A binding site built from helices and a connecting loop poses a problem of mixed chemistry. Its aliphatic and aromatic side chains favor burial, while the acids and lysines among them are costly to remove from water unless they find polar partners. The target here, an ESAT-6-like protein from Actinomadura, presents such a site to an 80-residue helical minibinder. None of the binders was made or assayed; their structures and binding outcomes are all computed.

The target sequence is: MAEDIPGEFRIDLGVLRTAITNVTAEQTAISGDLDEIGLKMKGLSSDWNSPAFGTFEEVRTWFDKASADVLDLLGDLIIRLETSYGNYAAAESGNVGNLTT

The starting binder is: MTVKEVAKAIAEMLIESYASDLSEEKREELKERIMDYIDEFFEENVSDEDELSEETRYIIFIQALLGVKRRIMEFVEENQ

A model of the two together, with the target as the first chain:
């Protein structure tokens, strides 16, 4: 019940939808660039005859984990934005009571 | 290894891969520019006094690498 009529919570659904579209496009672009970087690193590992192979593997493993975690964070952000969109869209329709259990 | 040290190691790998056809002199020039970029990027985006969460470190690291990739590709195109 704690409601104000807070101006900062009047969401423009069109702006929110645009933000979701933009973040999704950013995630796709970032994924493509990270894939390309990973492929370049993999090509070098086959050519390296250095005693430092362990160091190369550590760097590559770090990159792979960081890449996956960042892409997961963007995915989580997108899910939260979609959830907010659905909640605010339901509130605009006036049937929010069935959604607040 | 620090996040910046990992970024620099990967940058060296990318220079060797993307700029292999450039002269050694040009690759050294590129390496210097990329290492300077990495130093400046981390100085502008990381406070030495703050504890960074693992998530924040990964975000900063990925942003640095994307900037590195873009700058390497631009340099190679301009110097072929």
């Amino acid at each position: 019940m704690a409601e104000d009529i807070p101006g900062e919570f009047r969401i423009d659904l069109g702006v929110l939808r645009t933000a979701i579209t933009n973040v999704t496009a950013e995630q796709t672009a970032i994924s493509g660039d990270l894939d390309e970087i990973g492929l370049k690193m993999k090509g070098l590992s086959s050519d390296w005859n250095s005693p430092a192979f362990g160091t190369f593997e550590e760097v590559r493993t770090w990159f792979d984990k960081a890449s996956a975690d960042v892409l997961d964070l963007l995915g989580d952000l997108i899910i939260r934005l979609e959830t907010s969109y659905g909640n605010y869209a339901a509130a605009e329709s006036g049937n929010v009571g069935n959604l607040t259990t | 290894m620090t996040v910046k040290e990992v970024a620099k190691a990967i940058a060296e790998m990318l220079i060797e891969s993307y700029a292999s056809d450039l002269s050694e002199e040009k690759r050294e020039e590129l390496k210097e520019r990329i290492m300077d970029y990495i130093d400046e990027f981390f100085e502008e985006n990381v406070s030495d006094e703050d504890e960074l969460s693992e998530e924040t470190r990964y975000i900063i690291f990925i942003q640095a690498l994307l900037g590195v990739k873009r700058r390497i590709m631009e340099f190679v195109e301009e110097n072929q």

Substitutions always refer to the binder. Each variant is built on and compared with the reference, the best design so far, and its substitutions are carried forward only if it becomes the new reference.

Against the target, the I10V/K69E variant is predicted to perform worse than the starting design. In binder helix 3, Lys69 forms salt bridges with target Asp33 and Glu36; glutamate forfeits them and places a negative charge near Glu36. In helix 1, Val10 keeps target Met41 but loses Val59 and Phe63. Charge repulsion is a plausible cause, although the two effects are not separated.

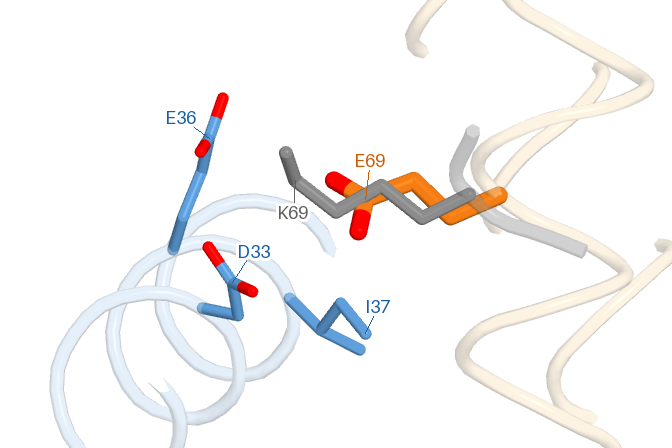
K69E is shown with the old side chain in gray, the new one in orange, and target Asp33, Glu36 and Ile37 in blue. Here and below, any dashes link polar atoms that lie close in one sampled model; the text follows the consensus of the predictions, so the two can differ.

What A9G with Y58S produces is tighter predicted binding. Binder Tyr58, in helix 3, lies across target Trp62, Lys65, Ala66 and Asp69. Serine keeps the latter pair and hydrogen-bonds to Asp69, while binder Glu54 gains a salt bridge to target Lys65. Gly9, in helix 1, gives up target Val59. Smaller side chains may let the helices seat more comfortably. This variant becomes the reference.

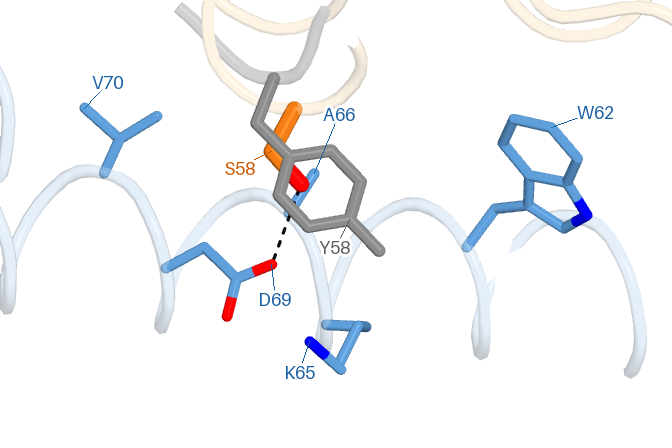
Y58S is shown with target Trp62, Lys65, Ala66 and Asp69.

If M13D with E54S is tested, it should come out far behind the reference. Binder Met13 reaches from helix 1 to target Met41, Leu44, Trp48 and Phe56, whereas aspartate retains only Leu44. Ser54 reduces the salt bridge with target Lys65 to a hydrogen bond, and the binder shifts position. Putting a short carboxylate among hydrophobic residues is probably the greater cost.

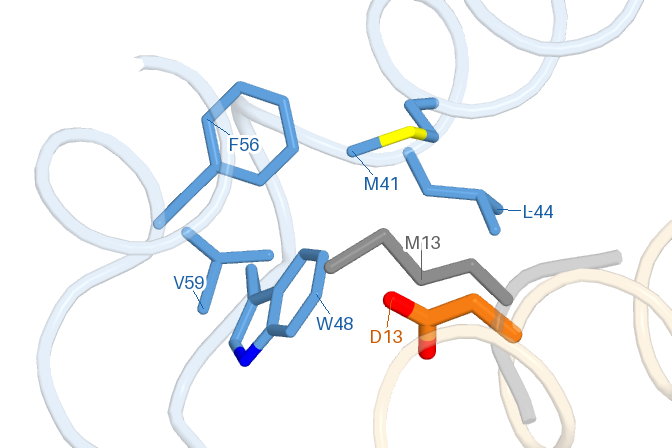
M13D is shown among target Met41, Leu44, Trp48 and Phe56.

S58R with F61L, compared with the reference, is predicted to reduce affinity greatly. Arg58 forms a salt bridge with target Asp69 but approaches the like-charged Lys65, which loses its bridge to binder Glu54. A turn along helix 3, Leu61 touches target Trp62 instead of Phe63 and Ala66. The new ion pair apparently fails to repay the disturbance around it.

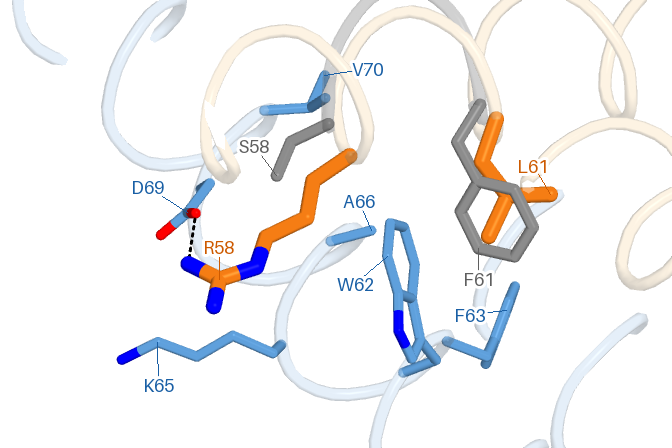
S58R and F61L appear with target Trp62, Phe63, Lys65, Ala66 and Asp69.

The E12I/E55F variant is modelled to bind less strongly than the reference. Binder Glu12, in helix 1, only grazes target Phe53, and isoleucine finds no lasting partner. In helix 3, Phe55 keeps target Leu73 and adds Asp69. The contacts do not explain the loss, though exposing hydrophobic groups at the rim may contribute.

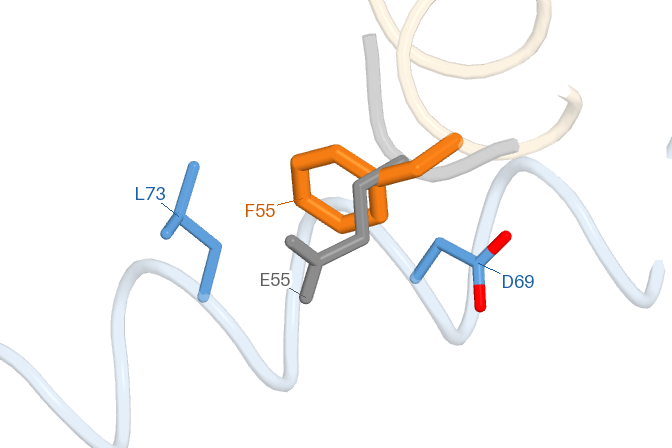
E55F is shown beside target Asp69 and Leu73.

When S17I and E55M are applied, binding is expected to weaken. Ile17, in helix 1, adds target Leu44 to the serine's contact with Lys40, while Met55 trades target Leu73 for Asp69. Binder Leu14 also loses touch with target Lys40, suggesting that the added nonpolar bulk disturbs neighboring packing.

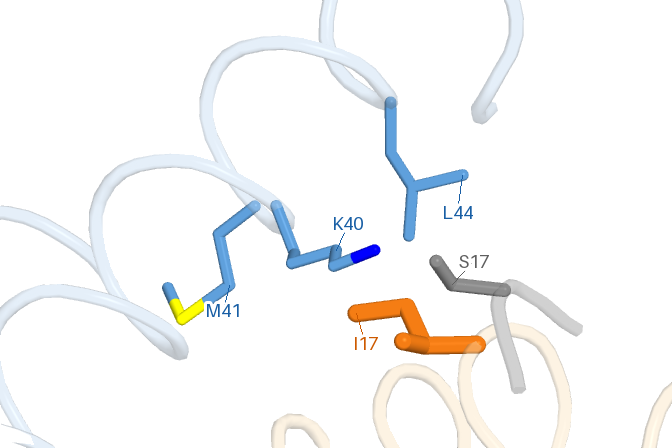
S17I is shown with target Lys40, Met41 and Leu44.

Against the target, the L14V/K69L variant is predicted to perform far worse than the reference. Before the change, Leu14 in binder helix 1 rests against target Ile37 and Lys40, and binder Lys69 pairs with the target's acids. The variant cannot be placed reliably, so its contacts are unknown. Both replacements of Lys69 so far accompany losses, which suggests that its charge matters.

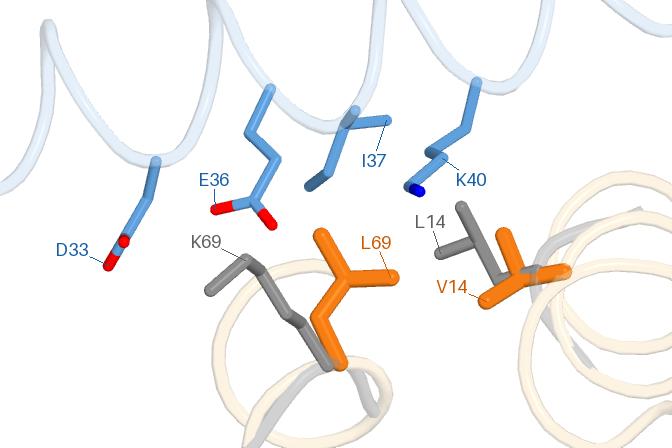
K69L and L14V are overlaid on the earlier design's pose, with target Asp33, Glu36, Ile37 and Lys40.

What E5K, I10V and L65V together produce is tighter predicted binding. Lys5, in helix 1, settles against target Phe53, which glutamate only brushed. Val10 keeps target Val59 but releases Met41 and Phe63, and Val65 in helix 3 also draws back from Phe63. Meanwhile binder Glu12 and Glu16 gain hydrogen bonds to target Ser50 and Trp48, respectively. Less bulk in the center may let helix 1 engage the target's loop. This variant becomes the reference.

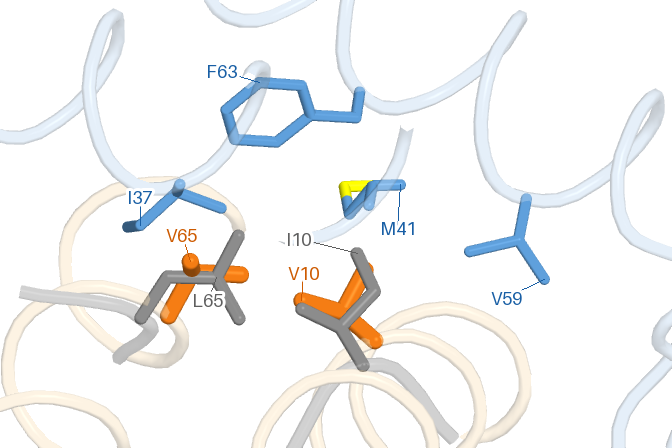
I10V and L65V appear with target Ile37, Met41, Val59 and Phe63.

If V6M, E16K and S17D, all in helix 1, are tested together, they should come out behind the reference. Met6 adds target Glu58 to the valine's contacts with Val59 and Trp62. Lys16 loses the hydrogen bond to target Trp48, and Asp17 exchanges a hydrogen bond to the backbone of target Lys40 for a salt bridge with its side chain. The lost hydrogen bonds may outweigh these gains.

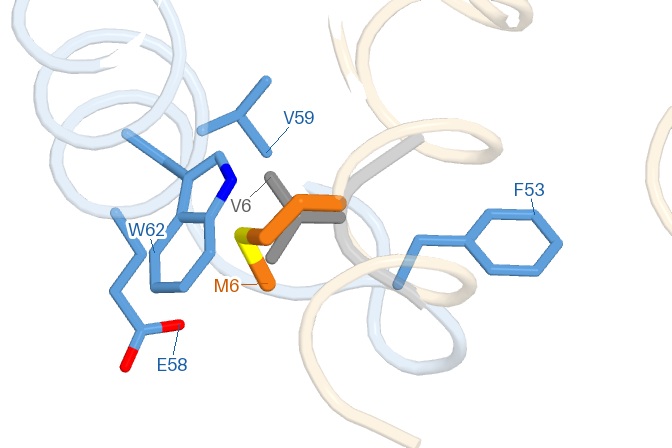
V6M is shown with target Glu58, Val59 and Trp62.

The double reversion K5E/V10I is predicted to reduce affinity. Ile10 regains target Met41 and Phe63, but Glu5 slips away from target Phe53, and binder Ser17 loses its backbone hydrogen bond to target Lys40. Since Val65 remains, at least one of binder Lys5 and Val10 appears to contribute to the earlier gain.

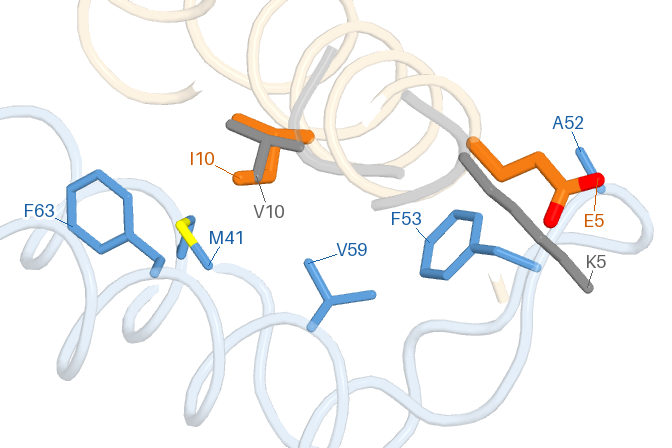
V10I and K5E appear with target Met41, Phe53, Val59 and Phe63.

The L14V/E16F variant is computed to bind less strongly than the reference. Val14 scarcely reaches target Ile37, the leucine's partner. Phe16 still touches target Leu44 but lacks the carboxylate that hydrogen-bonded to Trp48. Either loss could be responsible, and new contacts elsewhere do not compensate.

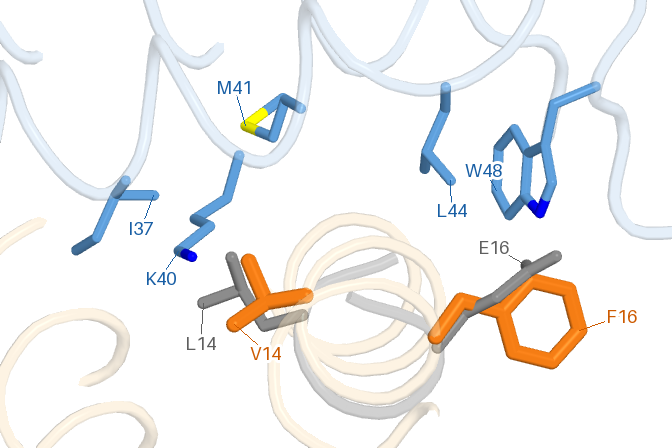
E16F and L14V appear with target Ile37, Met41, Leu44 and Trp48.

When Y18K and M35H are applied, binding is expected to weaken sharply. Binder Tyr18, in helix 1, hydrogen-bonds to target Glu36 and leans on Lys40; lysine offers only a salt bridge to Glu36. In helix 2, His35 loses the methionine's contact with target Phe53. Hydrogen bonds from binder Glu12 and Ser17 also disappear. Complementary charge seems a poor exchange for this combination of packing and polar bonds.

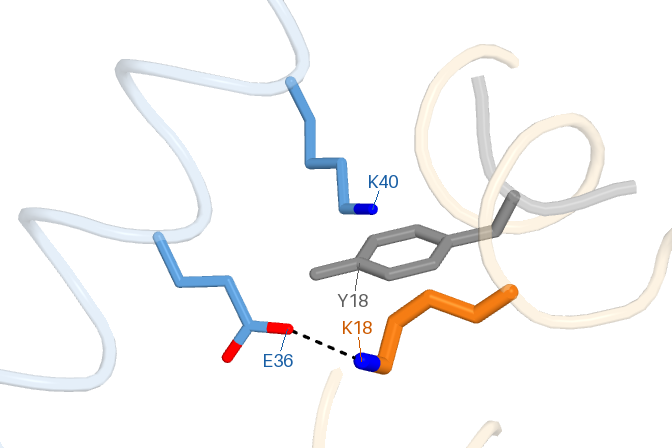
Y18K is shown beside target Glu36 and Lys40.

Against the target, the I59T/F61L variant is predicted to perform better than the reference. Both helix 3 side chains shrink: Thr59 only skims target Leu73, which isoleucine contacted, and Leu61 keeps target Ala66 but releases Phe63. Binder Met1, Val10 and Glu12 gain target Glu58, Phe63 and Trp48, respectively, although binder Lys5 leaves target Phe53. Trimming helix 3 may allow helix 1 to fit better. F61L also accompanied S58R in a large loss, so suspicion there shifts toward the arginine. This variant becomes the reference.

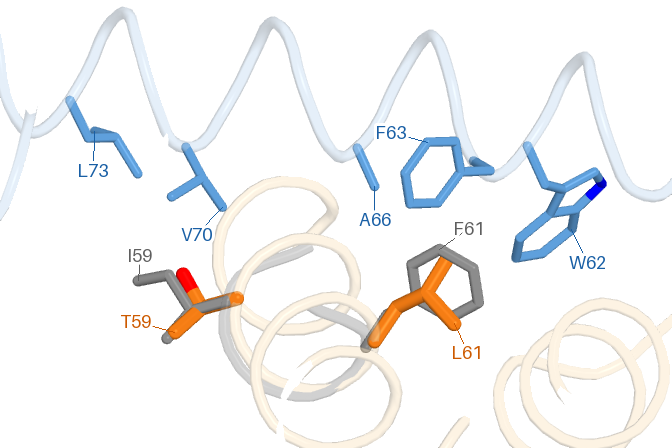
F61L and I59T appear with target Phe63, Ala66, Val70 and Leu73.

What E12D, M13L and S58E produce is much weaker predicted binding. Asp12 keeps the hydrogen bond to target Ser50 but loses Trp48, and Leu13 falls short of target Trp48 and Val59. Glu58 gains a salt bridge to target Lys65 but faces Asp69 with a like charge instead of a hydrogen bond. Shorter reach and repulsion could both contribute.

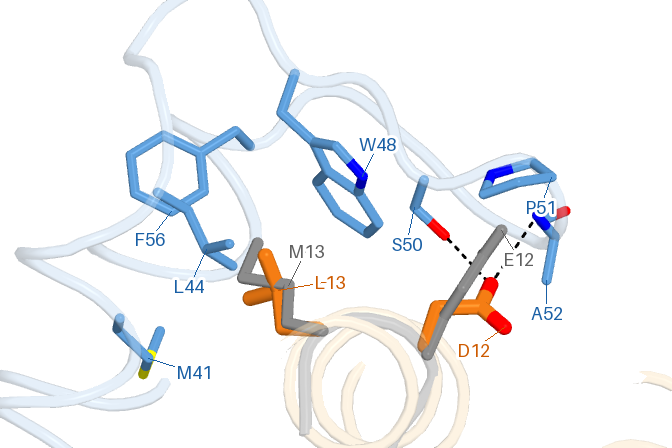
M13L and E12D appear with target Met41, Leu44, Trp48, Ser50 and Phe56.

If E12I, M13F and L14M are tested together, they should come out far behind the reference. Ile12 moves to target Phe53, abandoning Trp48 and the hydrogen bond to Ser50. Phe13 gains target Lys40 but loses Phe56 and Val59, while Met14 preserves the contact with target Ile37. A rigid ring may be unable to follow this hydrophobic surface as the flexible Met13 of the binder does.

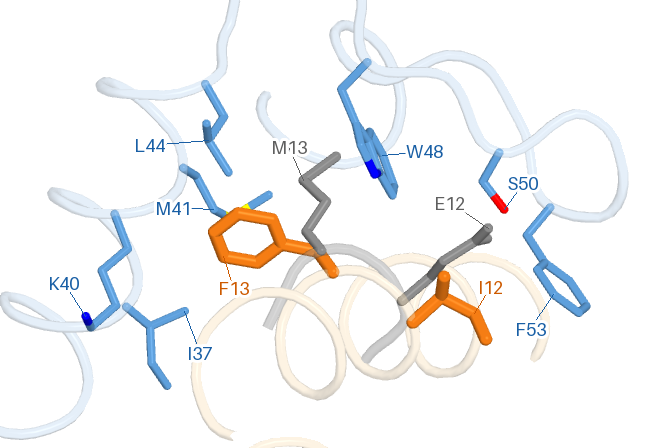
M13F and E12I appear with target Lys40, Met41, Leu44, Trp48, Ser50 and Phe53.

V6F with T59H, compared with the reference, is predicted to reduce affinity greatly. Phe6 adds target Val59 to Trp62, and His59 remains as marginal as threonine. Elsewhere, binder Met1, Val10 and Glu55 lose target Glu58, Phe63 and Leu73, respectively. The larger side chains may prop the surfaces apart.

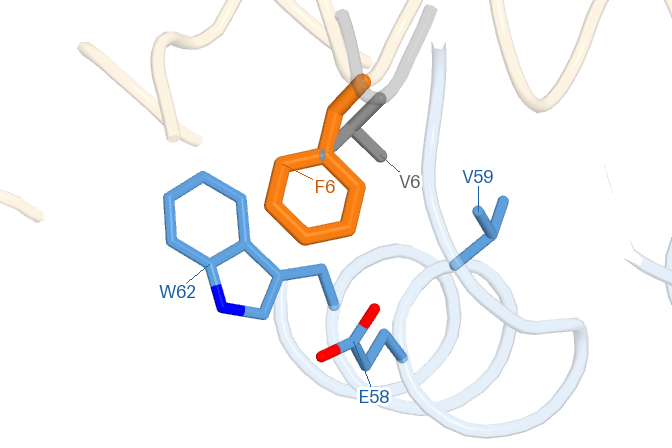
V6F is shown with target Glu58, Val59 and Trp62.

The T59I/L66A variant is modelled to bind far less strongly than the reference. Ile59 recovers target Leu73, but Ala66 in helix 3 cannot reach target Ile30 and Asp33 as leucine did. Because earlier references carried Ile59, truncation of binder Leu66 is the likelier cause, though it is not isolated.

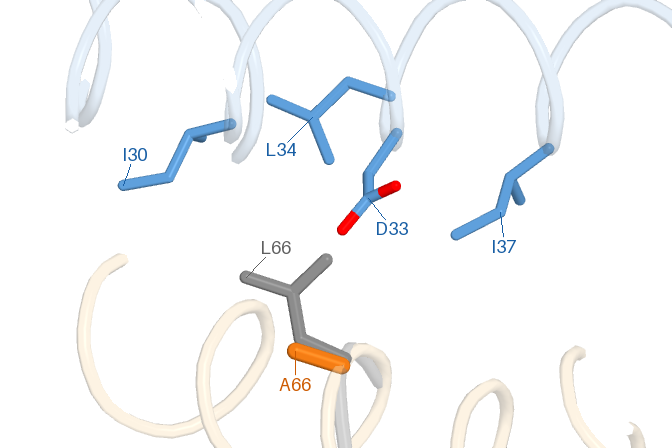
L66A is shown with target Ile30, Asp33, Leu34 and Ile37.

When G9A and S58R are applied, binding is expected to weaken sharply. Arg58 again replaces the serine's hydrogen bond with a salt bridge to target Asp69, at the price of approaching Lys65. Ala9 presses on target Val59, which glycine hardly met, while binder Val10 loses target Val59 and Phe63, and binder Glu12 loses target Trp48. Even a methyl group may act as a spacer here, although the arginine could account for much of the loss.

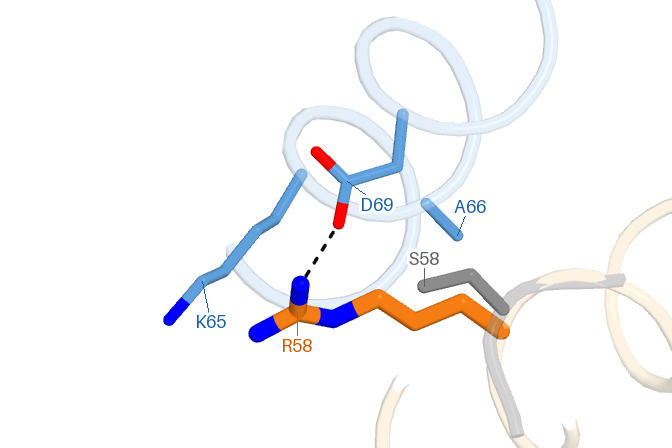
S58R is shown beside target Lys65, Ala66 and Asp69.

Against the target, the V6Y/G9F variant is predicted to perform far worse than the reference. Tyr6 keeps target Trp62, adds Val59 and hydrogen-bonds to Glu58, and Phe9 reaches target Phe56 and Val59. Yet binder Met1, Lys8 and Val10 lose target Glu58, Phe53 and Val59, respectively. The rings seem to win their contacts by displacing their neighbors.

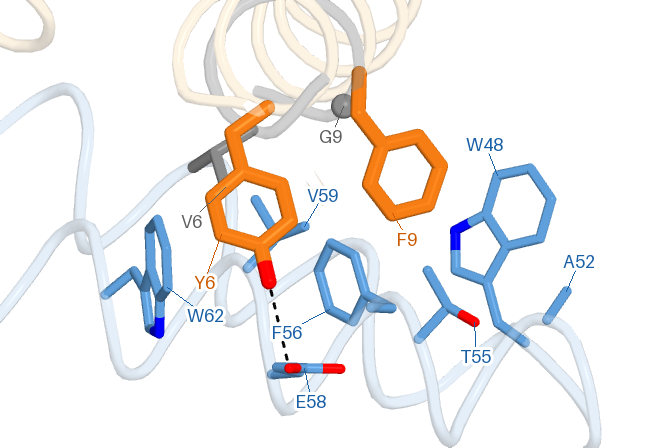
V6Y and G9F appear with target Phe56, Glu58, Val59 and Trp62.

The best design overall is therefore the reference established by I59T/F61L, which carries E5K, A9G, I10V, Y58S, I59T, F61L and L65V. It is predicted to bind far better than the starting design, and its interface is modelled with confidence.

Its sequence is: MTVKKVAKGVAEMLIESYASDLSEEKREELKERIMDYIDEFFEENVSDEDELSEETRSTILIQAVLGVKRRIMEFVEENQ

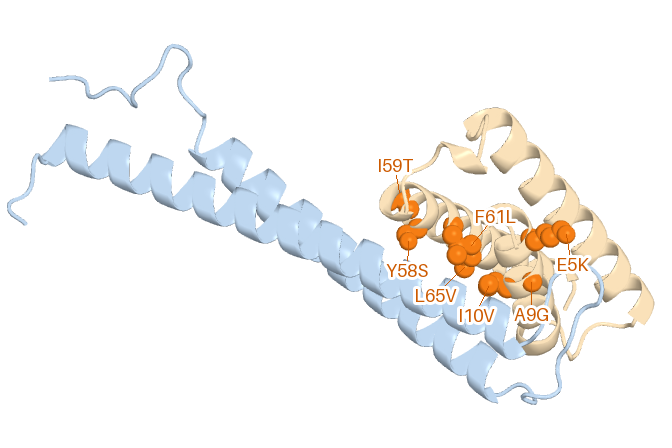
The final complex is shown with the target in pale blue, the binder in pale orange, and side chains that differ from the start as orange spheres.

The predictions favor a binder whose helices 1 and 3 combine a few long hydrophobic anchors with compact neighbors, although every variant changes several residues and individual roles remain inferences. Binder Met13 spans target Met41, Leu44, Trp48, Phe56 and Val59. Binder Leu14 covers target Ile37, and binder Leu66 reaches target Ile30. Binder Ile62, never varied, sits among target Leu34, Phe63 and Val70. Around these anchors, the favored binder residues are glycine at 9, valine at 6, 10 and 65, threonine at 59 and leucine at 61.

At the polar margins, the predictions favor binder Lys69 opposite target Asp33 and Glu36, and binder Glu54 opposite target Lys65. They also favor hydrogen bonds from binder Glu12, Ser17, Tyr18 and Ser58 to target Ser50, the Lys40 backbone, Glu36 and Asp69, respectively. Position 58 appears best kept small and neutral, since either charge meets a like charge on the target. The changes to avoid, on this computed evidence, are aromatic bulk at binder positions 6 and 9, replacement of its Met13 or Lys69, shortening of its Leu14 or Leu66, and hydrophobic substitutes for the polar residues at its rim.